The target is a lysophospholipase L1-like esterase from Pseudomonadota.

Target sequence: MLLLMLGTNDLKARFSVTPADIASALQVLLDEIRRCNAGPNGGQPELIVMAPAPIEEVGSLGEIFVGGAAKSRELAARYRQVAEAQGATFVDAGAIIRVSPVDGVHFEADQHRRLGEHLVGVVRGVAGD

Starting nanobody, numbered sequentially along the chain: QVKLEESGGGLVQAGGSLRLSCAASGSPLSTYPVGWFRQAPGKEREFVADIQIKRGNTYYADSVKGRFTIYRDNYKNTVYLQMNSLKPEDTAVYYCNALNYRTSPEYWGQGTQVTVSS

This is the structural model for those sequences.
């Protein structure tokens, strides 16, 4: 079983990528994982794709991520489209947690616990199948 | 190259219905996931609904679930958005989007205005 939460760093202004570009990069990564892995039992690993929580353009990271907040709010829809194409389980972190108001990017301890508690149910559902 | 044209927008009273169309030329839409997004004045673009390549795989934003239905007509190379029980907060320009994440580029239509009066 493999849990992937990626894409927040791609929201940095210097990369100048669209939400669709970020999701296309995820698609390429998942294609590589499918090609390279032999899971237990001779199959592919179960994949859980998580869209990162939307960011805020605040604090010390606000300038680095200018324009990224709007892009981040579109990522869940795009990542779900990719997850479906791959037969992966989809989790929207933005539906469960919020980023820190201090830097707008990272999670505070209570949000990490909340996400972890949610993921217990997701992992049990994937493992029971 | 795919060209997308939205149509079917207009003015409707709250509780009314509209059907939006996204017609394509240049390539079959059956080979693309197709989505509808909307943007109200002064707001960012938001996801509304999409339909995957396989028939019957559809997803909806929570704000429209149960009221909107997305479906394909591959013979007409068109994707529809049936919008029922319309509310003033549904007022926006609606955009059709087609993207195969392996083959890019991303395609957008020009948008169609939907206005729901109270």
């Amino acid at each position: 079983m493999l849990l992937l939460m990626l894409g927040t760093n791609d929201l940095k202004a210097r990369f100048s990528v669209t939400p669709a570009d970020i999701a296309s990069a995820l698609q390429v990564l998942l294609d590589e994982i499918r090609r390279c892995n032999a899971g237990p039992n001779g199959g592919q690993p179960e994949l859980i794709v998580m869209a990162p929580a939307p960011i805020e353009e605040v604090g010390s990271l606000g300038e680095i991520f200018v324009g990224g907040a709007a892009k981040s709010r579109e990522l869940a829809a795009r990542y779900r489209q990719v997850a479906e194409a791959q037969g992966a389980t989809f989790v929207d972190a933005g539906a469960i947690i919020r980023v820190s108001p201090v830097d707008g990017v990272h999670f505070e301890a209570d949000q990490h616990r909340r996400l972890g508690e949610h993921l217990v149910g997701v992992v049990r559902g994937v493992a029971g199948d | 190259q795919v060209k997308l044209e939205e149509s079917g927008g207009g003015l409707v009273q709250a509780g009314g219905s509209l059907r939006l169309s996204c017609a394509a030329s240049g390539s079959p839409l059956s080979t693309y996931p197709v989505g509808w997004f909307r943007q109200a004045p002064g707001k960012e673009r938001e996801f509304v609904a999409d339909i995957q390549i396989k028939r019957g795989n559809t997803y909806y934003a929570d704000s429209v679930k149960g009221r909107f239905t997305i479906y394909r007509d591959n013979y007409k190379n068109t994707v529809y958005l049936q919008m029922n029980s319309l509310k003033p907060e549904d007022t926006a320009v609606y955009y059709c989007n087609a993207l195969n994440y392996r083959t890019s580029p991303e395609y957008w239509g020009q948008g169609t205005q939907v206005t729901v009066s109270s």

Every structure and outcome here is a computed view of the interface, not a laboratory measurement.

True or false: editing the binder's tyrosine 59 to serine, asparagine 97 to glycine and tyrosine 101 to lysine barely changes binding? In the starting template, Tyr59 touches the target's Arg80 and Glu84, Asn97 hydrogen-bonds to its Arg78, and Tyr101 lies against its Ala23, Ser24, Gln27, Gln81 and Val82. False; predicted binding deteriorates sharply. No reliable pose emerges, perhaps because two broad rings and a hydrogen bond disappear together.

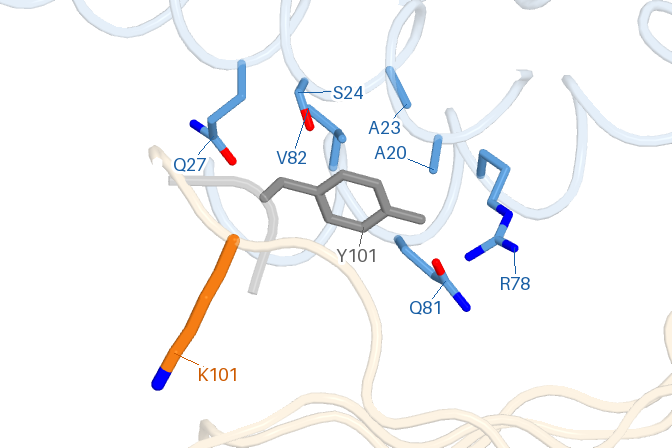
Tyrosine 101 to lysine is overlaid on the template pose near Gln27, Gln81 and Val82, with the old side chain gray, the new orange and target residues blue. Throughout, dashed lines are the polar contacts of just the one model drawn; the description keeps to bonds found in a majority of the models.

Are tyrosine 59 to glutamate, leucine 99 to aspartate and arginine 102 to tyrosine tolerated without loss of affinity? Leu99 rests on the target's Ala20, while Arg102 meets its Gln27 and pairs with Asp31. No, predicted affinity falls steeply. The placement is uncertain, but the new acids may be poor neighbors for the target's Glu84 and nonpolar Ala20.

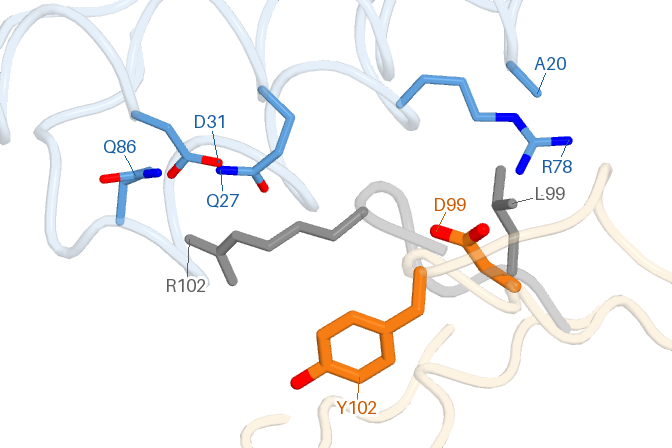
Arginine 102 to tyrosine and leucine 99 to aspartate are overlaid on the template pose near the target's Ala20, Gln27 and Asp31.

Do proline 33 to tyrosine and arginine 55 to lysine tend to improve or spoil binding? Neither original residue, in the binder's CDR1 and CDR2 loops respectively, keeps a steady hold on the target. They tend to spoil it, by prediction. The candidate has no dependable pose, and the old contacts do not explain why.

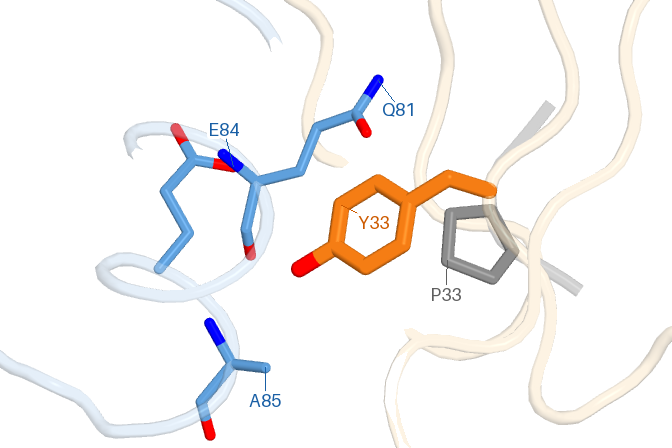
Proline 33 to tyrosine is overlaid on the template pose beside the target's Gln81, Glu84 and Ala85.

How does a candidate with proline 33 to tyrosine, glutamine 52 to asparagine and arginine 55 to lysine fare against the template? Of the three originals, only Gln52 steadily touches the target, at Glu84. It is predicted to fare better and becomes the template. Tyr33 lies against the target's Gln81 and hydrogen-bonds to Glu84, Lys55 grazes Glu84, and Asn52 has no steady contact. The gain comes despite lost hydrogen bonds from the binder's Tyr59 to Glu84 and Tyr101 to Arg78. Only position 52 differs from the previous candidate, so the shorter asparagine may make room for the new ring.

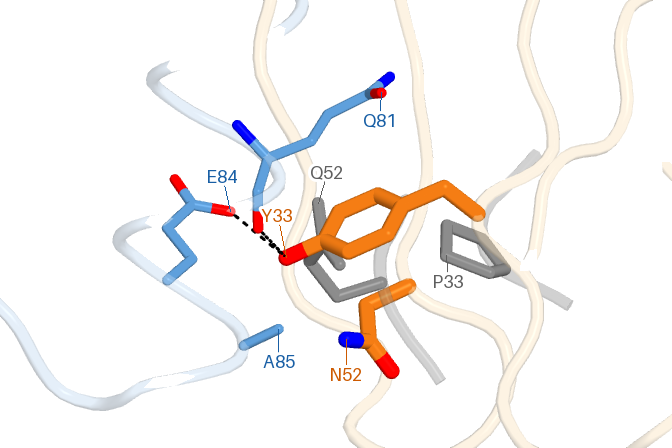
Proline 33 to tyrosine and glutamine 52 to asparagine appear beside the target's Gln81, Glu84 and Ala85.

Do arginine 102 to isoleucine and glutamate 106 to arginine weaken the binder's hold? These CDR3 residues form salt bridges with the target's Asp31 and Arg78, respectively. Yes, the predicted hold is much weaker, with no settled pose. Both bridges are forfeited, and Arg78 probably repels an arginine at 106.

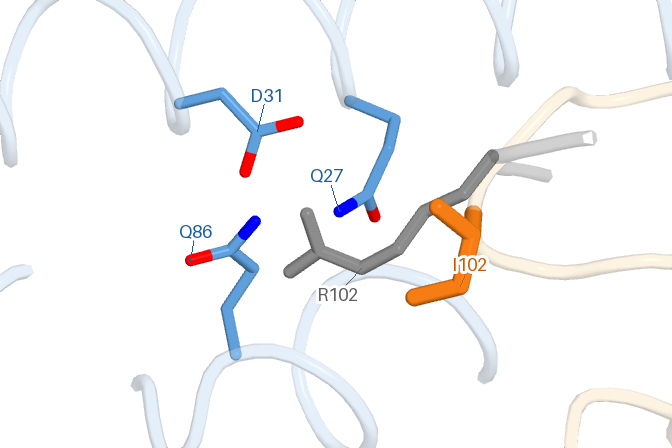
Arginine 102 to isoleucine is overlaid on the template pose near the target's Gln27 and Asp31.

After tyrosine 33 to aspartate, tyrosine 59 to tryptophan and tyrosine 101 to leucine, how well does the nanobody bind? Tyr33 and Tyr101 both meet the target's Gln81, and Tyr59 leans on its Arg80. Probably far less well, according to the prediction, which finds no reliable pose. Aspartate may repel the target's Glu84, and leucine cannot replace Tyr101's side-chain hydrogen bonding.

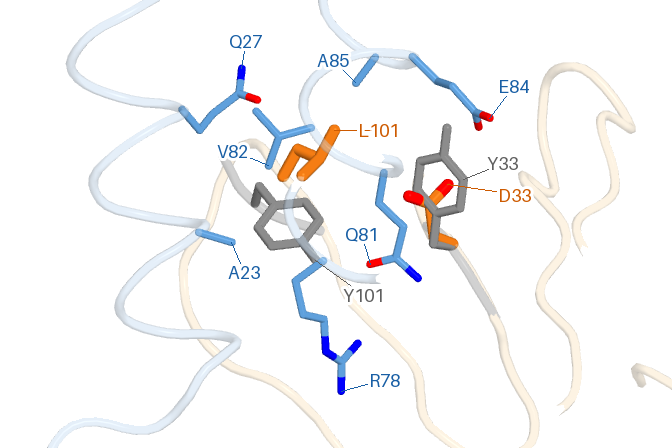
Tyrosine 101 to leucine and tyrosine 33 to aspartate are overlaid on the template pose around the target's Gln27, Gln81 and Glu84.

True or false: tyrosine 59 to tryptophan with tyrosine 101 to threonine makes little difference? The first ring covers the target's Arg80, while the second bridges two of its helices. False; computed binding deteriorates greatly. Without a trustworthy pose the cause is uncertain, though threonine seems too short to span that surface.

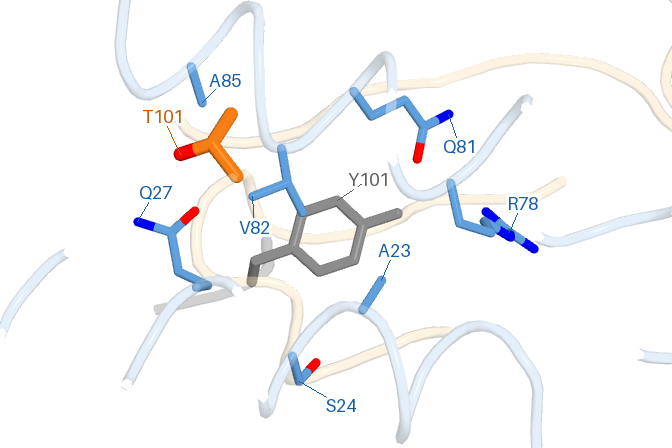
Tyrosine 101 to threonine is overlaid on the template pose near the target's Ala23, Gln27, Gln81 and Val82.

Can the binder take tyrosine 59 to methionine and asparagine 97 to serine without losing affinity? The originals engage the target's Arg80 and Arg78, respectively. No, expected affinity drops heavily and the placement becomes unclear. Methionine lacks a flat face to lay against arginine, and serine may not reach its partner.

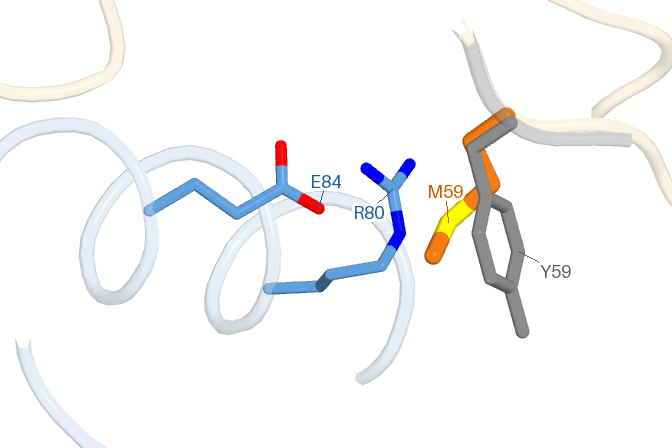
Tyrosine 59 to methionine is overlaid on the template pose beside the target's Arg80 and Glu84.

Would tyrosine 33 to tryptophan and asparagine 57 to aspartate help or harm binding? Both originals hydrogen-bond to the target's Glu84. They are predicted to harm it. The binder adopts a different pose, with Trp33 against the target's Gly121, Arg124 and Gly125 and Asp57 making no steady contact. A bulkier ring and an acid beside Glu84 may both disfavor the original site.

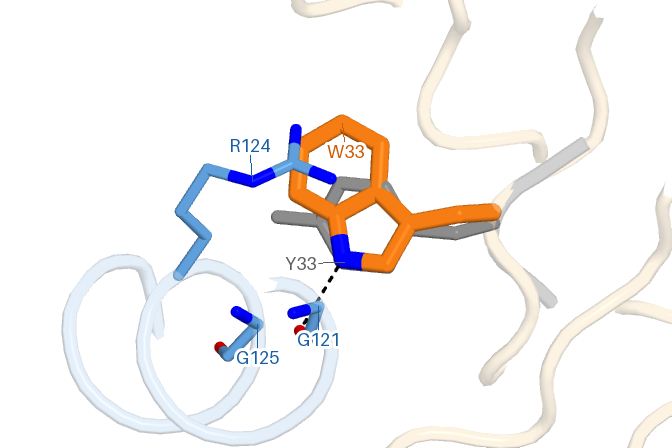
Tyrosine 33 to tryptophan appears by the target's Gly121, Arg124 and Gly125, with the old binder overlaid on the new pose.

How does the candidate with tyrosine 101 to tryptophan and arginine 102 to serine compare? Tyr101 spans the target's patch from Ala23 to Val82, and Arg102 pairs with its Asp31. It fares better in the prediction, and both edits enter the template. Trp101 keeps the patch and the Gln81 hydrogen bond, adding contact with Arg78 and a backbone hydrogen bond with Gln27. Ser102 has no steady partner, so the wider ring may compensate for the lost salt bridge, though neither edit is tested alone.

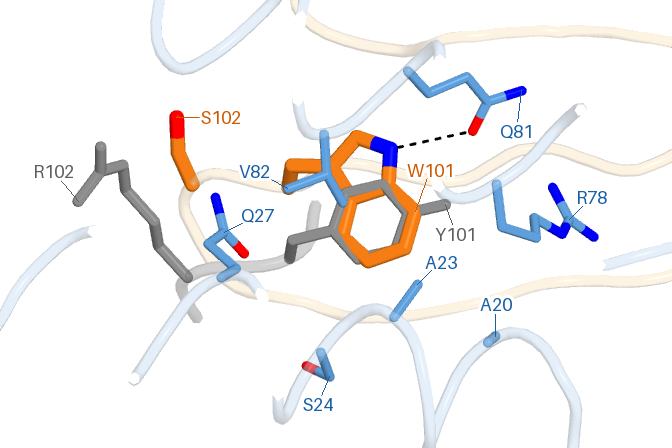
Tyrosine 101 to tryptophan and arginine 102 to serine appear near the target's Ser24, Gln27, Arg78 and Gln81.

Is the hold reduced by lysine 55 to tyrosine and asparagine 97 to aspartate? Lys55 just brushes the target's Glu84, and Asn97 hydrogen-bonds to its Arg78. Yes, the modelled hold is greatly reduced, with no dependable pose. Aspartate might seem a natural partner for Arg78, so the contacts offer no clear explanation.

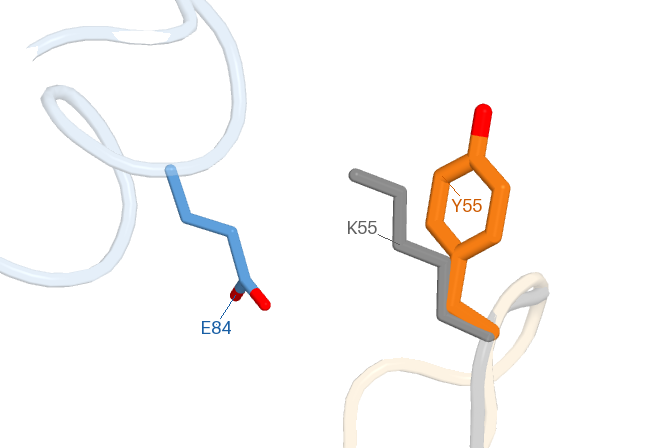
Lysine 55 to tyrosine is overlaid on the template pose beside the target's Glu84.

What becomes of binding after asparagine 52 to lysine and serine 104 to alanine? The originals only skim the target's Glu84 and Ser24, respectively. It is predicted to be far weaker, and no pose is convincing. Lysine could complement Glu84 in charge, but its length may crowd the binder's Tyr33.

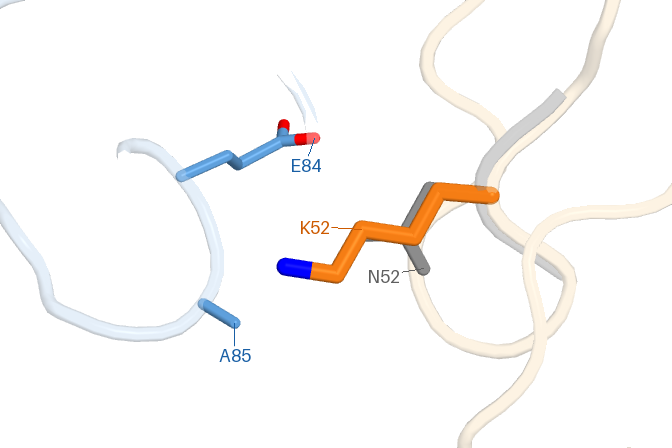
Asparagine 52 to lysine is overlaid on the template pose near the target's Glu84 and Ala85.

True or false: leucine 99 to isoleucine and tryptophan 101 to tyrosine leave binding much the same? Leu99 grazes the target's Ala20 and Arg78, while Trp101 covers the patch between its helices. False; predicted binding improves, making this the template. Ile99 also brushes Gln81, and Tyr101 keeps most of tryptophan's contacts. Elsewhere, the binder's Tyr33 gains a hydrogen bond to the Gln81 backbone, and its Glu44 again rests against the target's Arg73. The pair may seat the whole binder better.

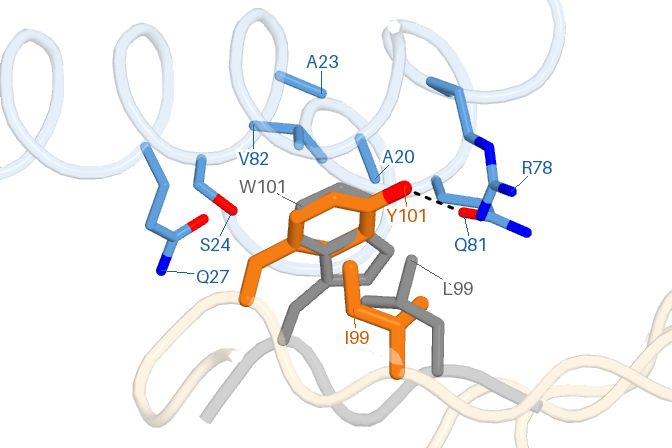
Tryptophan 101 to tyrosine and leucine 99 to isoleucine appear near the target's Ala20, Gln27, Arg78 and Gln81.

Does affinity survive tyrosine 33 to glycine, tyrosine 59 to serine and serine 104 to glycine? The rings engage the target's Gln81, Glu84 and Arg80, while Ser104 skims its Ser24. No, much predicted affinity is lost, along with any clear pose. Such small replacements probably leave that helix poorly covered.

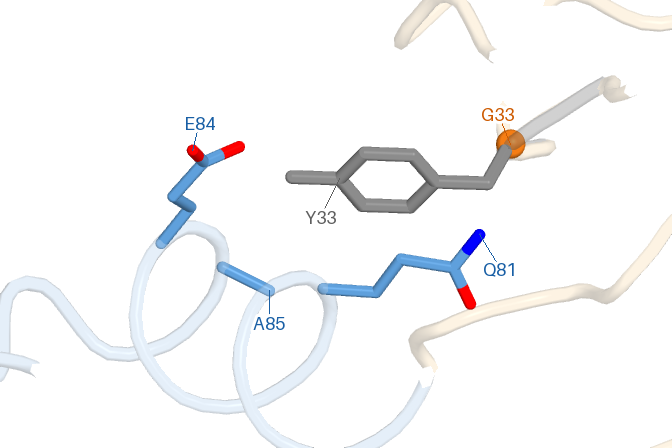
Tyrosine 33 to glycine is overlaid on the template pose beside the target's Gln81, Glu84 and Ala85.

Do lysine 55 to methionine, tyrosine 59 to leucine and serine 104 to asparagine improve or spoil binding? Tyr59 lies on the target's Arg80, while the others lightly touch its Glu84, Ala85 and Ser24. They are expected to spoil it badly. The pose is unresolved, and losing the ring against Arg80 is one plausible cause.

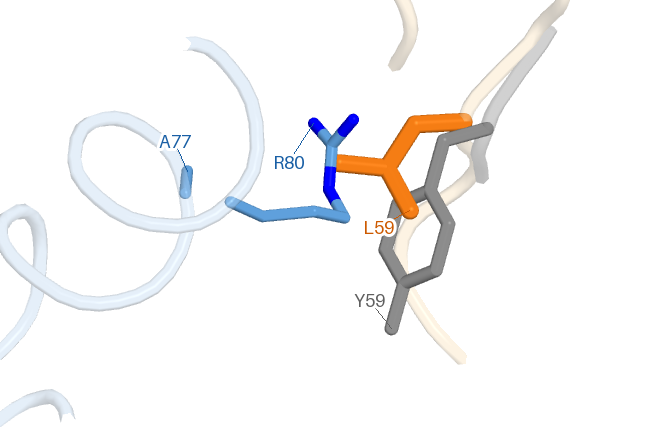
Tyrosine 59 to leucine is overlaid on the template pose near the target's Ala77 and Arg80.

How do isoleucine 99 to leucine, tyrosine 101 to histidine and glutamate 106 to leucine fare? Ile99 makes only glancing contacts, Tyr101 bridges the target's helices, and Glu106 pairs with its Arg78. They fare far worse in the computation, with no reliable placement. Leucine at 99 served earlier templates, so the smaller ring or missing salt bridge is the likelier cause.

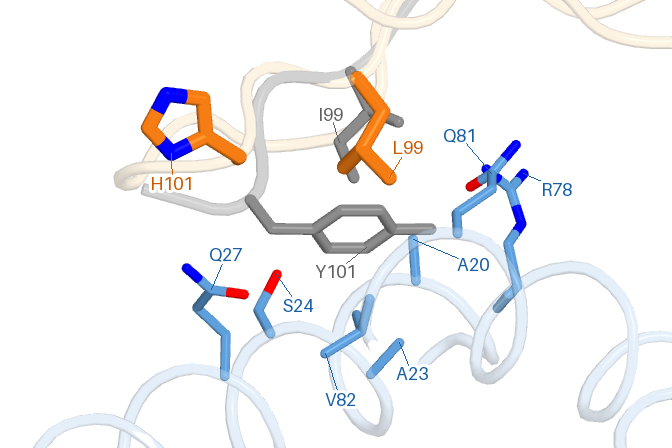
Tyrosine 101 to histidine and isoleucine 99 to leucine are overlaid on the template pose near the target's Ala20, Gln27 and Gln81.

Do aspartate 50 to tryptophan and serine 102 to arginine loosen the grip? Asp50 forms a salt bridge with the target's Arg80 and a hydrogen bond with its Gln81, while Ser102 grazes its Gln27. Yes, the predicted grip is far looser, and no pose stands out. Earlier templates carried Arg102, so suspicion falls on replacing a small, paired acid with a bulky ring.

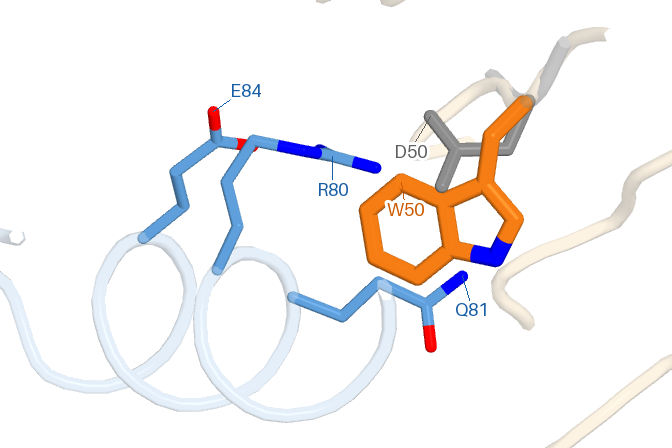
Aspartate 50 to tryptophan is overlaid on the template pose beside the target's Arg80, Gln81 and Glu84.

The best design carries proline 33 to tyrosine, glutamine 52 to asparagine, arginine 55 to lysine, leucine 99 to isoleucine and arginine 102 to serine. It is predicted to bind far better than the start, with moderate confidence in its interface.

Its sequence is: QVKLEESGGGLVQAGGSLRLSCAASGSPLSTYYVGWFRQAPGKEREFVADINIKKGNTYYADSVKGRFTIYRDNYKNTVYLQMNSLKPEDTAVYYCNAINYSTSPEYWGQGTQVTVSS

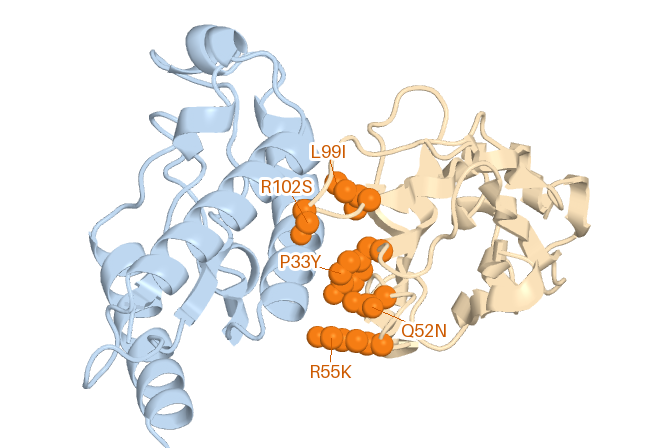
The whole complex shows the target in pale blue and the binder in pale orange, with side chains that differ from the start as orange spheres.

For this helical, arginine-rich site, the predictions favor a large aromatic at binder position 101, either tyrosine or tryptophan, across the target's Ala23, Ser24, Gln27, Gln81 and Val82. They favor Tyr33 against Gln81 and Glu84, accompanied by the short Asn52, and Tyr59 against Arg80. The binder's acids Glu44, Asp50 and Glu106 meet the target's Arg73, Arg80 and Arg78, while its Asn57 and Asn97 hydrogen-bond to Glu84 and Arg78. Its framework residues Phe37, Arg45 and Phe47, never edited, cover the target's Glu74, Ala77 and Arg78.

Because edits always come in groups, individual preferences remain inferences. The salt bridge to the target's Asp31 appears dispensable, but the predictions disfavor shrinking the key rings, replacing the binder's Tyr59 or Asn97, placing acids near the target's Glu84, and removing the acids that pair with its arginines.